The target was an AraC family transcriptional regulator from Bifidobacterium longum, possibly a single domain of the full protein. The site was a largely helical surface on which nonpolar patches lay among polar and charged side chains.

Target sequence: MFDASGMRLIRMNMLLFEMLCHIDDAWTIDDSKESATSSTGDIQRITDYMSAHFASGITIVEIAQQFGYSREYFSRMFKRCSGVTPDQYLTEIRLQSSVDDLLNGDFTIAQVAERNGFSHPRSLARAFAARFGMTPVVFRRHYRVGSGDAGER

Starting binder sequence: SKKEKLEIKIKIAKALLDSNNEIGKAAKKAFESGEMPPSEYLPFKFHFQFQNFRQTAFLKKLEKRKKKAQ

The predicted pose of the binder on its target:
Amino acid sequence: MFDASGMRLIRMNMLLFEMLCHIDDAWTIDDSKESATSSTGDIQRITDYMSAHFASGITIVEIAQQFGYSREYFSRMFKRCSGVTPDQYLTEIRLQSSVDDLLNGDFTIAQVAERNGFSHPRSLARAFAARFGMTPVVFRRHYRVGSGDAGER
Amino acid sequence: SKKEKLEIKIKIAKALLDSNNEIGKAAKKAFESGEMPPSEYLPFKFHFQFQNFRQTAFLKKLEKRKKKAQ
């Protein structure tokens, strides 16, 4: 039975991967003073910050400023250290939380968008369809436990 | 050495990717057997897919770096 032990394994795997990314920075940094001051340890703090604030509609520019980086440097450093752009990471967090709201909550599509930091429902729908291959409406209808042919939401 | 550190990183990255894939297989098996409903499985599946994507990209970067160092 897949259970809480499986979730702990996924979390441990994720944390070890983040640690490997931090070690990669430390071991590949040469004599550059900028490299030595900018990357070690920051990625985990940045992803923790993203995870805590994604629903508030924060932008990548605001996150970069929070940590003292230009947007251009931030994007390059984040991708080098984490394997994805910060835009990809933030959008993914927002989409994964939206999936939870669609499957387990009683929210309209507009409410799901607002709750998860999308500027409006069209932004959610576009990103959601790009990631999951269907609209949020179709997704909820297809996968929601106990949803019948009750009125549209 | 620099080369030895890179090879250690590649070994660790491969082990983490393999472990992540095994966790995903176990969850898929639980879902297909009816043990796990879509409302639990799909959020889990999407977390796993994103980690798989990140880890695969990272490993490819390390292997490209290794080939350039040879």

All structures and binding effects described here were computed, and none is an experimental observation.

The 70-residue minibinder began with its first helix against the target's Leu20 and Trp27, while its second ran from the target's Tyr143 past Val84 to Phe17. Each mutant was compared with the baseline, the best design up to that point.

Once the F44Q variant was adopted, the binder was predicted to bind more tightly. Phe44, in the second helix, had rested against the target's Phe2, Met7 and Ile10, whereas glutamine kept only Met7. The contacts did not explain why a smaller, polar side chain should help. This mutant became the baseline.

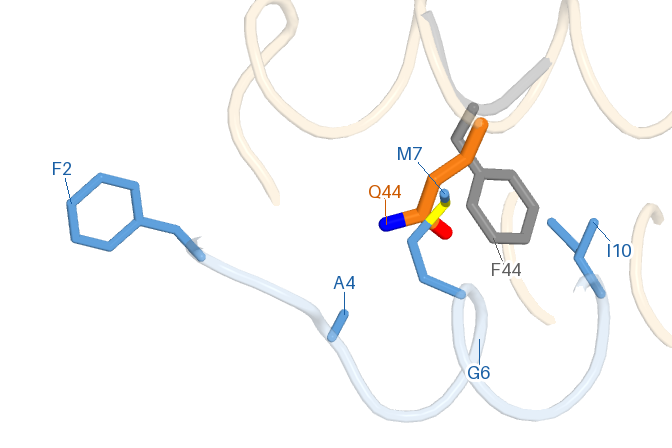
The F44Q replacement near the target's Phe2, Met7 and Ile10, with the old side chain in gray, the new one in orange and target residues in blue. The close-ups each come from a single predicted structure, whose polar contacts are dashed; some don't hold up in repeat predictions, and the text doesn't count them.

Following L42I, predicted binding was about as strong as before. Leu42, also in the second helix, lay against the target's Leu103 and Tyr143. Isoleucine kept both and added Phe139, although the binder's Gln44 left the target's Met7. The nonpolar patch seemed indifferent to side-chain branching, and the baseline was unchanged.

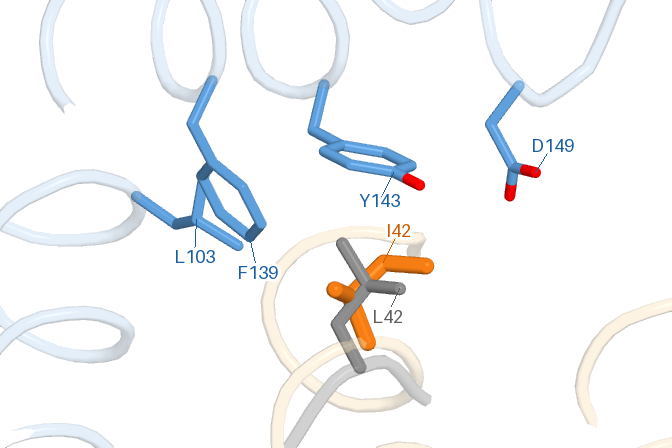
L42I beside the target's Leu103, Phe139 and Tyr143.

If the binder took on R54L, its engagement with the target was expected to be impaired. Arg54, in the second helix, had touched the target's Phe17, Val84 and Tyr89 while forming a salt bridge with Glu18 and a hydrogen bond to the Ser82 backbone. Leucine retained only Phe17 and Val84. The position probably needed arginine's combination of a long nonpolar stem and a charged tip, and arginine stayed.

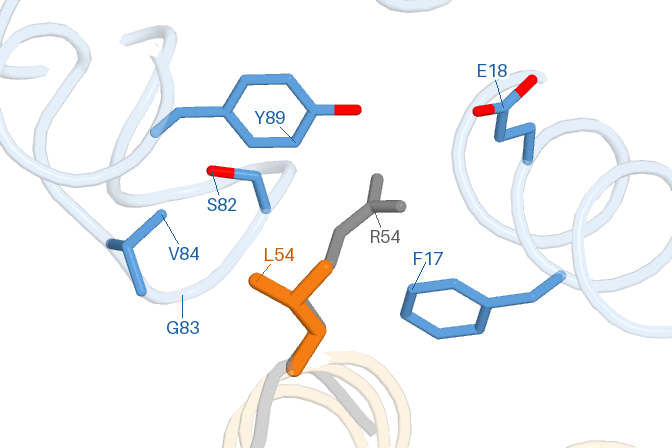
R54L among the target's Phe17, Glu18, Ser82, Val84 and Tyr89.

With N20G adopted, the modelled binder held the target more loosely. Asn20, in the first helix, only grazed the target's Asn13, as did glycine. Elsewhere, the binder's Leu16 lost the target's Leu20 and its Pro38 gained Tyr143. Glycine's flexibility may have unsettled the helix, and the replacement was dropped.

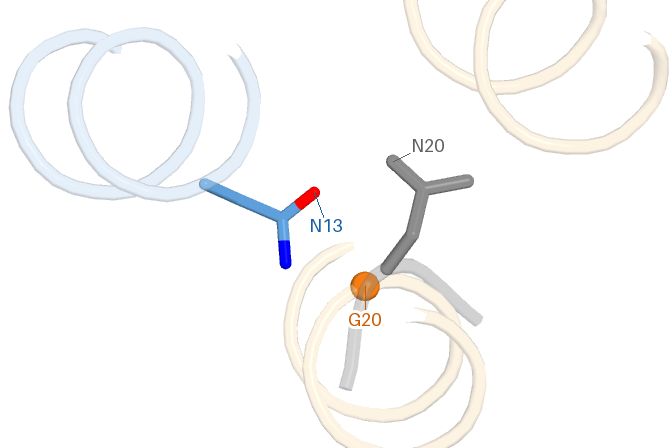
N20G next to the target's Asn13.

Following Q55M, the binder was predicted to bind more weakly. Gln55, in the second helix, had hydrogen-bonded to the target's Asn13 and leaned on Phe17. Methionine touched both but could not reproduce the amide's hydrogen bond, a plausible cause of the decline. The binder's Leu16 also lost the target's Leu20. Glutamine was retained.

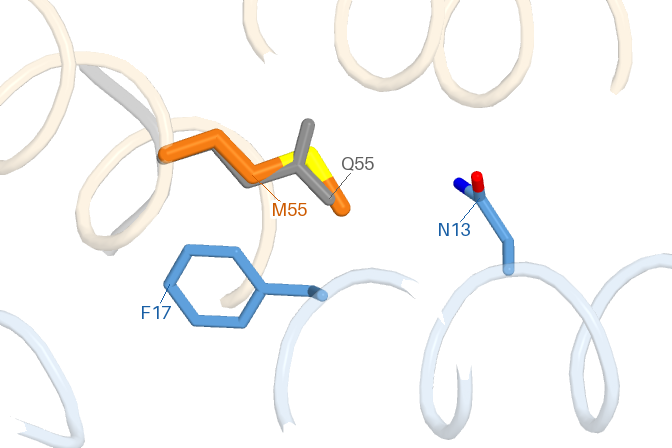
Q55M with the target's Asn13 and Phe17.

If the binder carried L42V, its engagement was expected to be preserved. Like isoleucine, valine kept leucine's contacts with the target's Leu103 and Tyr143 and added Phe139, while the binder's Gln44 parted from Met7. In this pose the patch apparently accepted aliphatic side chains of differing size. With nothing gained overall, leucine remained.

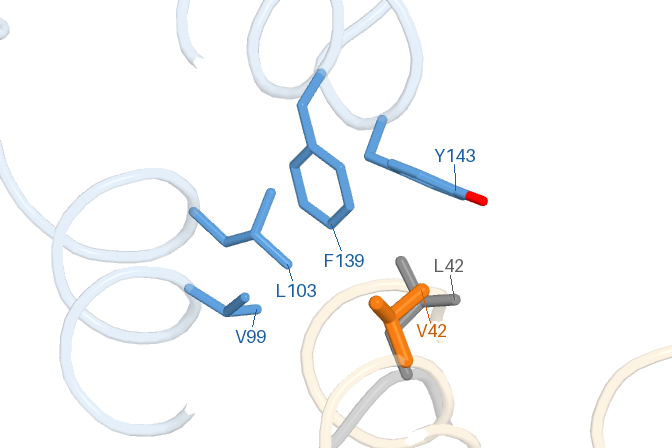
L42V facing the target's Val99, Leu103, Phe139 and Tyr143.

Once K5R and P43K were adopted together, the binder was predicted to bind far more tightly. In the first helix, Arg5 lay on the target's Trp27 as lysine had. In the second, Pro43 had only brushed the target's Leu103, whereas lysine reached Met7 and Gln96.

The pose shifted as well. The binder's Ser39 met the target's Phe139, and its Leu42 left Leu103 and Tyr143 for Arg131, making a backbone hydrogen bond there. Removing a helical proline restores a backbone amide hydrogen and may have allowed this reseating, but neither replacement was tested alone. The pair entered the baseline.

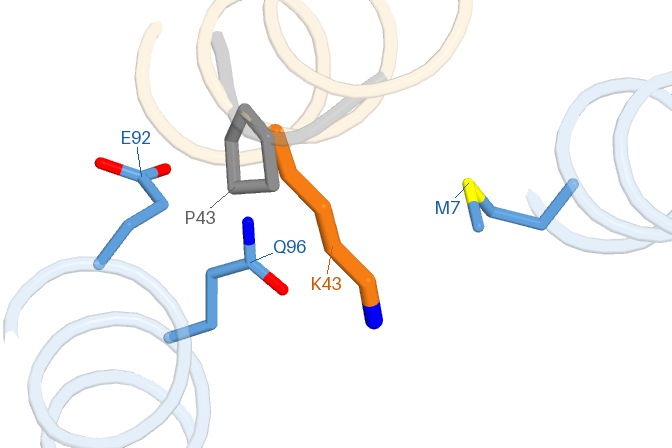
P43K near the target's Met7, Glu92 and Gln96, with the old binder laid onto the new pose.

Following K9L, E35K and A57N, predicted binding was stronger. Leu9, in the first helix, stayed against the target's Asp24 and Trp27 but gave up lysine's salt bridge to Asp24 and its contact with Leu20. In the loop, Glu35 had skimmed the target's Asp3, and lysine found no lasting partner. In the second helix, Asn57 just reached the target's Arg80, where alanine had made no steady contact. The binder's Ser39 also gained the target's Val99. Leucine may have suited the tryptophan ring, but the credit could not be divided. All three were carried forward.

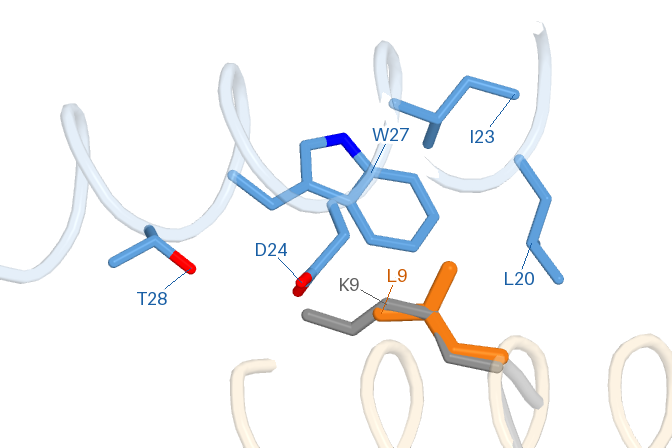
K9L beside the target's Leu20, Asp24 and Trp27.

If the binder took on S39Q, H47A and Q51N, all in the second helix, its engagement was expected to suffer. Gln39 abandoned serine's place against the target's Val99 and Phe139 for Leu103 and Val145. Ala47 still touched the target's Met7 and Ile10 but lacked histidine's hydrogen bond to Gln96. Asn51 kept glutamine's contact with the target's Met14 and added a hydrogen bond to the Ile10 backbone. The pose moved, separating the binder's Leu42 from the target's Arg131, and the set was discarded.

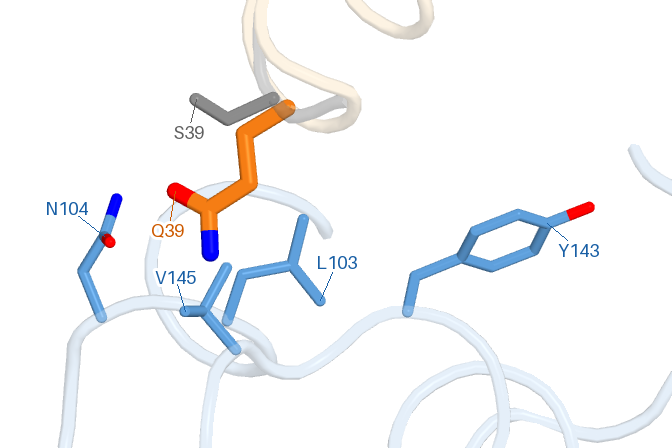
S39Q near the target's Leu103, Tyr143 and Val145, with the old binder superposed on the new pose.

With S39Q alone, the modelled binder also bound more loosely. Glutamine again traded the target's Val99 and Phe139 for Leu103 and Val145, the pose shifted, and the binder's Leu42 lost its hold on Arg131 and Phe132. The longer side chain was probably too large for the space serine occupied, so serine stayed.

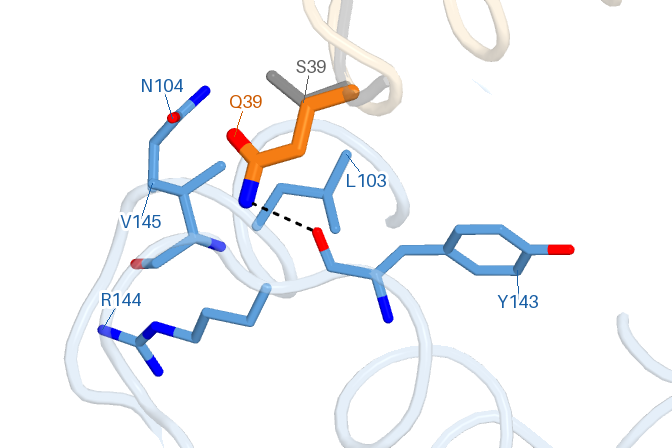
S39Q by the target's Leu103, Asn104 and Val145, with the old binder laid onto the new pose.

Following I23L and H47A, the binder was predicted to bind more weakly. Leu23, in the first helix, met the target's Leu9 and Ile10 just as isoleucine had. Ala47 kept the target's Met7 but lost Ile10 and the hydrogen bond to Gln96, and a shift in pose drew the binder's Ser39 off Val99 and Phe139. Losing histidine seemed the likelier cause, although it was never isolated. Neither replacement was kept.

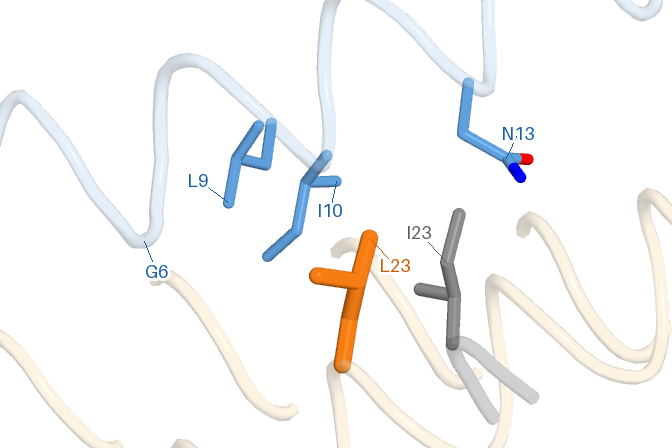
I23L against the target's Leu9 and Ile10.

If the binder took on M36I and S39Q, its engagement was expected to be impaired. Met36, in the loop, had no steady partner, and isoleucine merely brushed the target's Asp3. Gln39 touched the target's Leu103 in place of Val99 and Phe139, and the binder's Leu42 again left Arg131. This resembled the effect of S39Q alone, and the baseline stood.

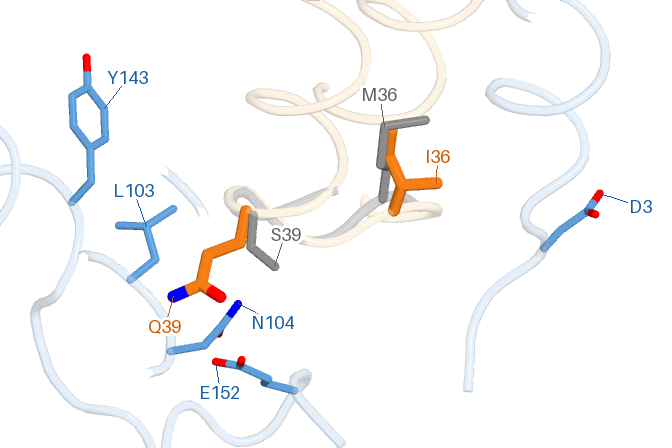
S39Q and M36I with the target's Asp3, Leu103 and Tyr143, the old binder being laid onto the new pose.

Once N20F, P38Q and L42I were adopted, the binder was predicted to bind far more loosely. Phe20 pressed on the target's Ile10 and Asn13, where asparagine had hardly made contact. Gln38, in the second helix, touched the target's Tyr143 as proline had, while Ile42 exchanged leucine's Arg131 and Phe132 for Phe139 and Tyr143. In the altered pose, the binder's Ile23 and Ser39 both lost contacts. The mutant was set aside without revealing which replacement mattered most.

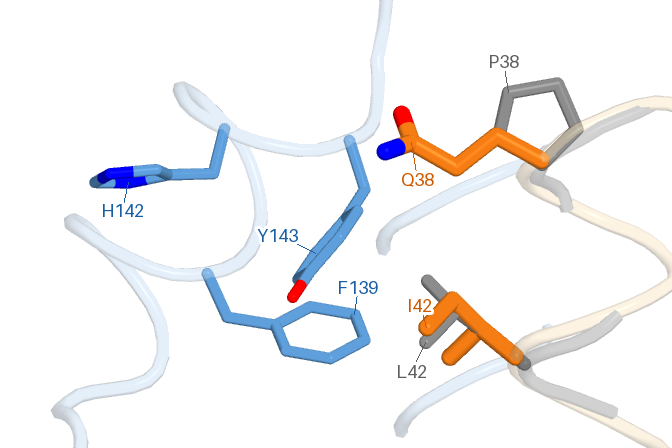
L42I and P38Q near the target's Phe139, His142 and Tyr143, with the old binder superposed on the new pose.

Following N20F alone, predicted binding was likewise far weaker. The ring again met the target's Ile10 and Asn13, but the binder's Ser39 lost Val99 and Phe139, and its Leu42 lost the hydrogen bond to Arg131. Bulk at this position may have pried distant contacts apart. Since glycine had also fared poorly, a modest, helix-compatible side chain seemed to fit best, and asparagine remained.

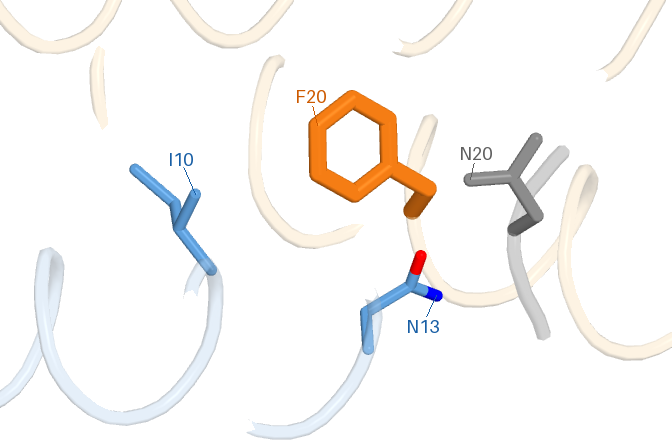
N20F against the target's Ile10 and Asn13.

If the binder carried only M36I, its engagement was expected to weaken. Isoleucine made only glancing contact with the target's Asp3, where methionine had no steady partner, so the local contacts explained little. Farther along, the binder's Pro38 lost the target's Tyr143 and its Ser39 lost Val99 and Phe139. A branched residue in the loop may have changed how the second helix settled. Methionine was retained.

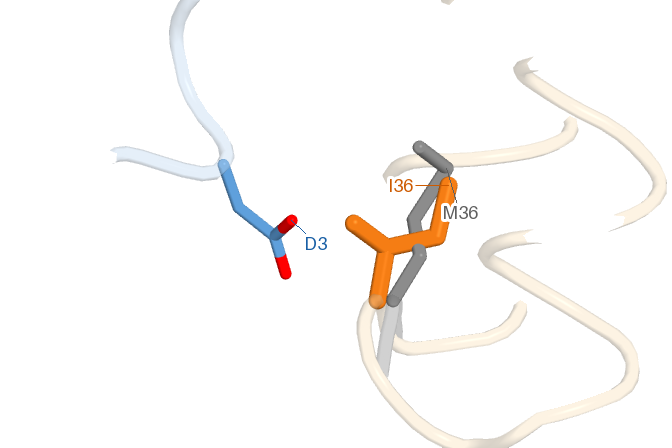
M36I near the target's Asp3, with the old binder laid onto the new pose.

With F58Y adopted, the modelled binder held the target more loosely. Phe58, in the second helix, had nestled among the target's Phe17, Leu20, Cys21 and Asp24. Tyrosine hydrogen-bonded to Asp24 but lost Cys21, and the pose shifted, displacing the binder's Pro38 and Ser39 from their partners. The new bond apparently did not repay the cost of fitting a hydroxyl into a mostly nonpolar patch, and phenylalanine stayed.

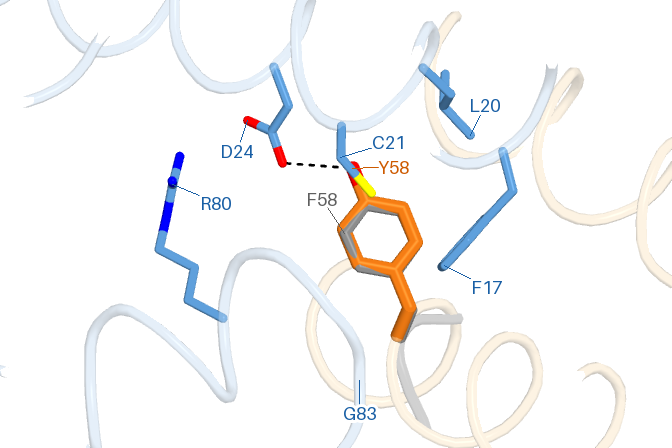
F58Y among the target's Phe17, Leu20, Cys21 and Asp24, with the old binder superposed on the new pose.

Following N20F and F58Y together, the binder was predicted to bind far more weakly. Each behaved locally as it had alone, with Phe20 on the target's Ile10 and Asn13, and Tyr58 bonded to Asp24 but away from Cys21. The binder's Ile23, Pro38 and Ser39 all lost contacts. Neither replacement rescued the other, and the baseline was unchanged.

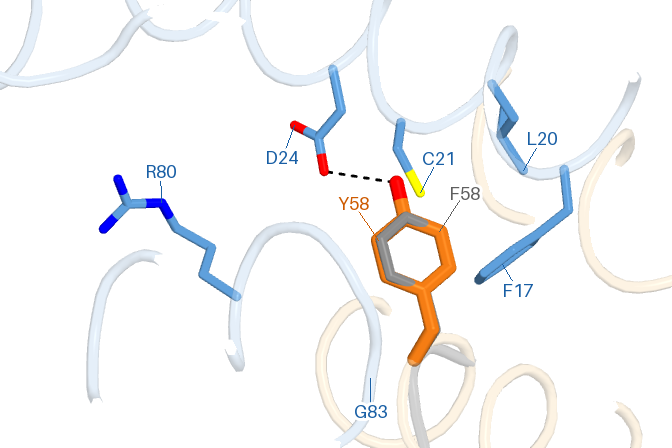
F58Y by the target's Phe17, Leu20, Cys21 and Asp24, with the old binder laid onto the new pose.

The best design overall carried K5R, K9L, E35K, P43K, F44Q and A57N. It was predicted to bind far more strongly than the starting binder, with a confidently modelled interface.

Final binder sequence: SKKERLEILIKIAKALLDSNNEIGKAAKKAFESGKMPPSEYLKQKFHFQFQNFRQTNFLKKLEKRKKKAQ

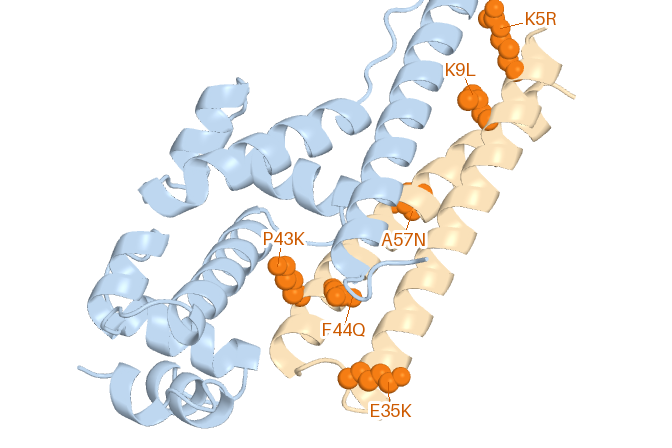
The final complex, with the target in pale blue, the binder in pale orange and the side chains that differ from the start as orange spheres.

For this target, the predictions favored a second helix that combined nonpolar packing with well-placed polar groups. The binder's Phe58 suited the patch around the target's Phe17, Leu20 and Cys21. Its Phe46 and Phe50, neither of which was varied, covered the target's Val84 and Tyr89. Position 55 favored an amide facing the target's Asn13, and position 54 favored arginine, which finally hydrogen-bonded to the target's Gln44 and Thr40 backbone. The binder's His47, bonded to the target's Gln96, appeared worth keeping.

Near the start of that helix, the predictions favored a small serine at 39 against the target's Val99 and Phe139, an aliphatic residue at 42, and glutamine at 44 beside the target's Met7. Lysine at 43, along with arginine at 5 and leucine at 9 on the target's Trp27, had support only in combinations. The replacements to avoid, by prediction, were phenylalanine above all and also glycine at 20, isoleucine at 36, glutamine at 39, tyrosine at 58, and nonpolar substitutes at 54 and 55.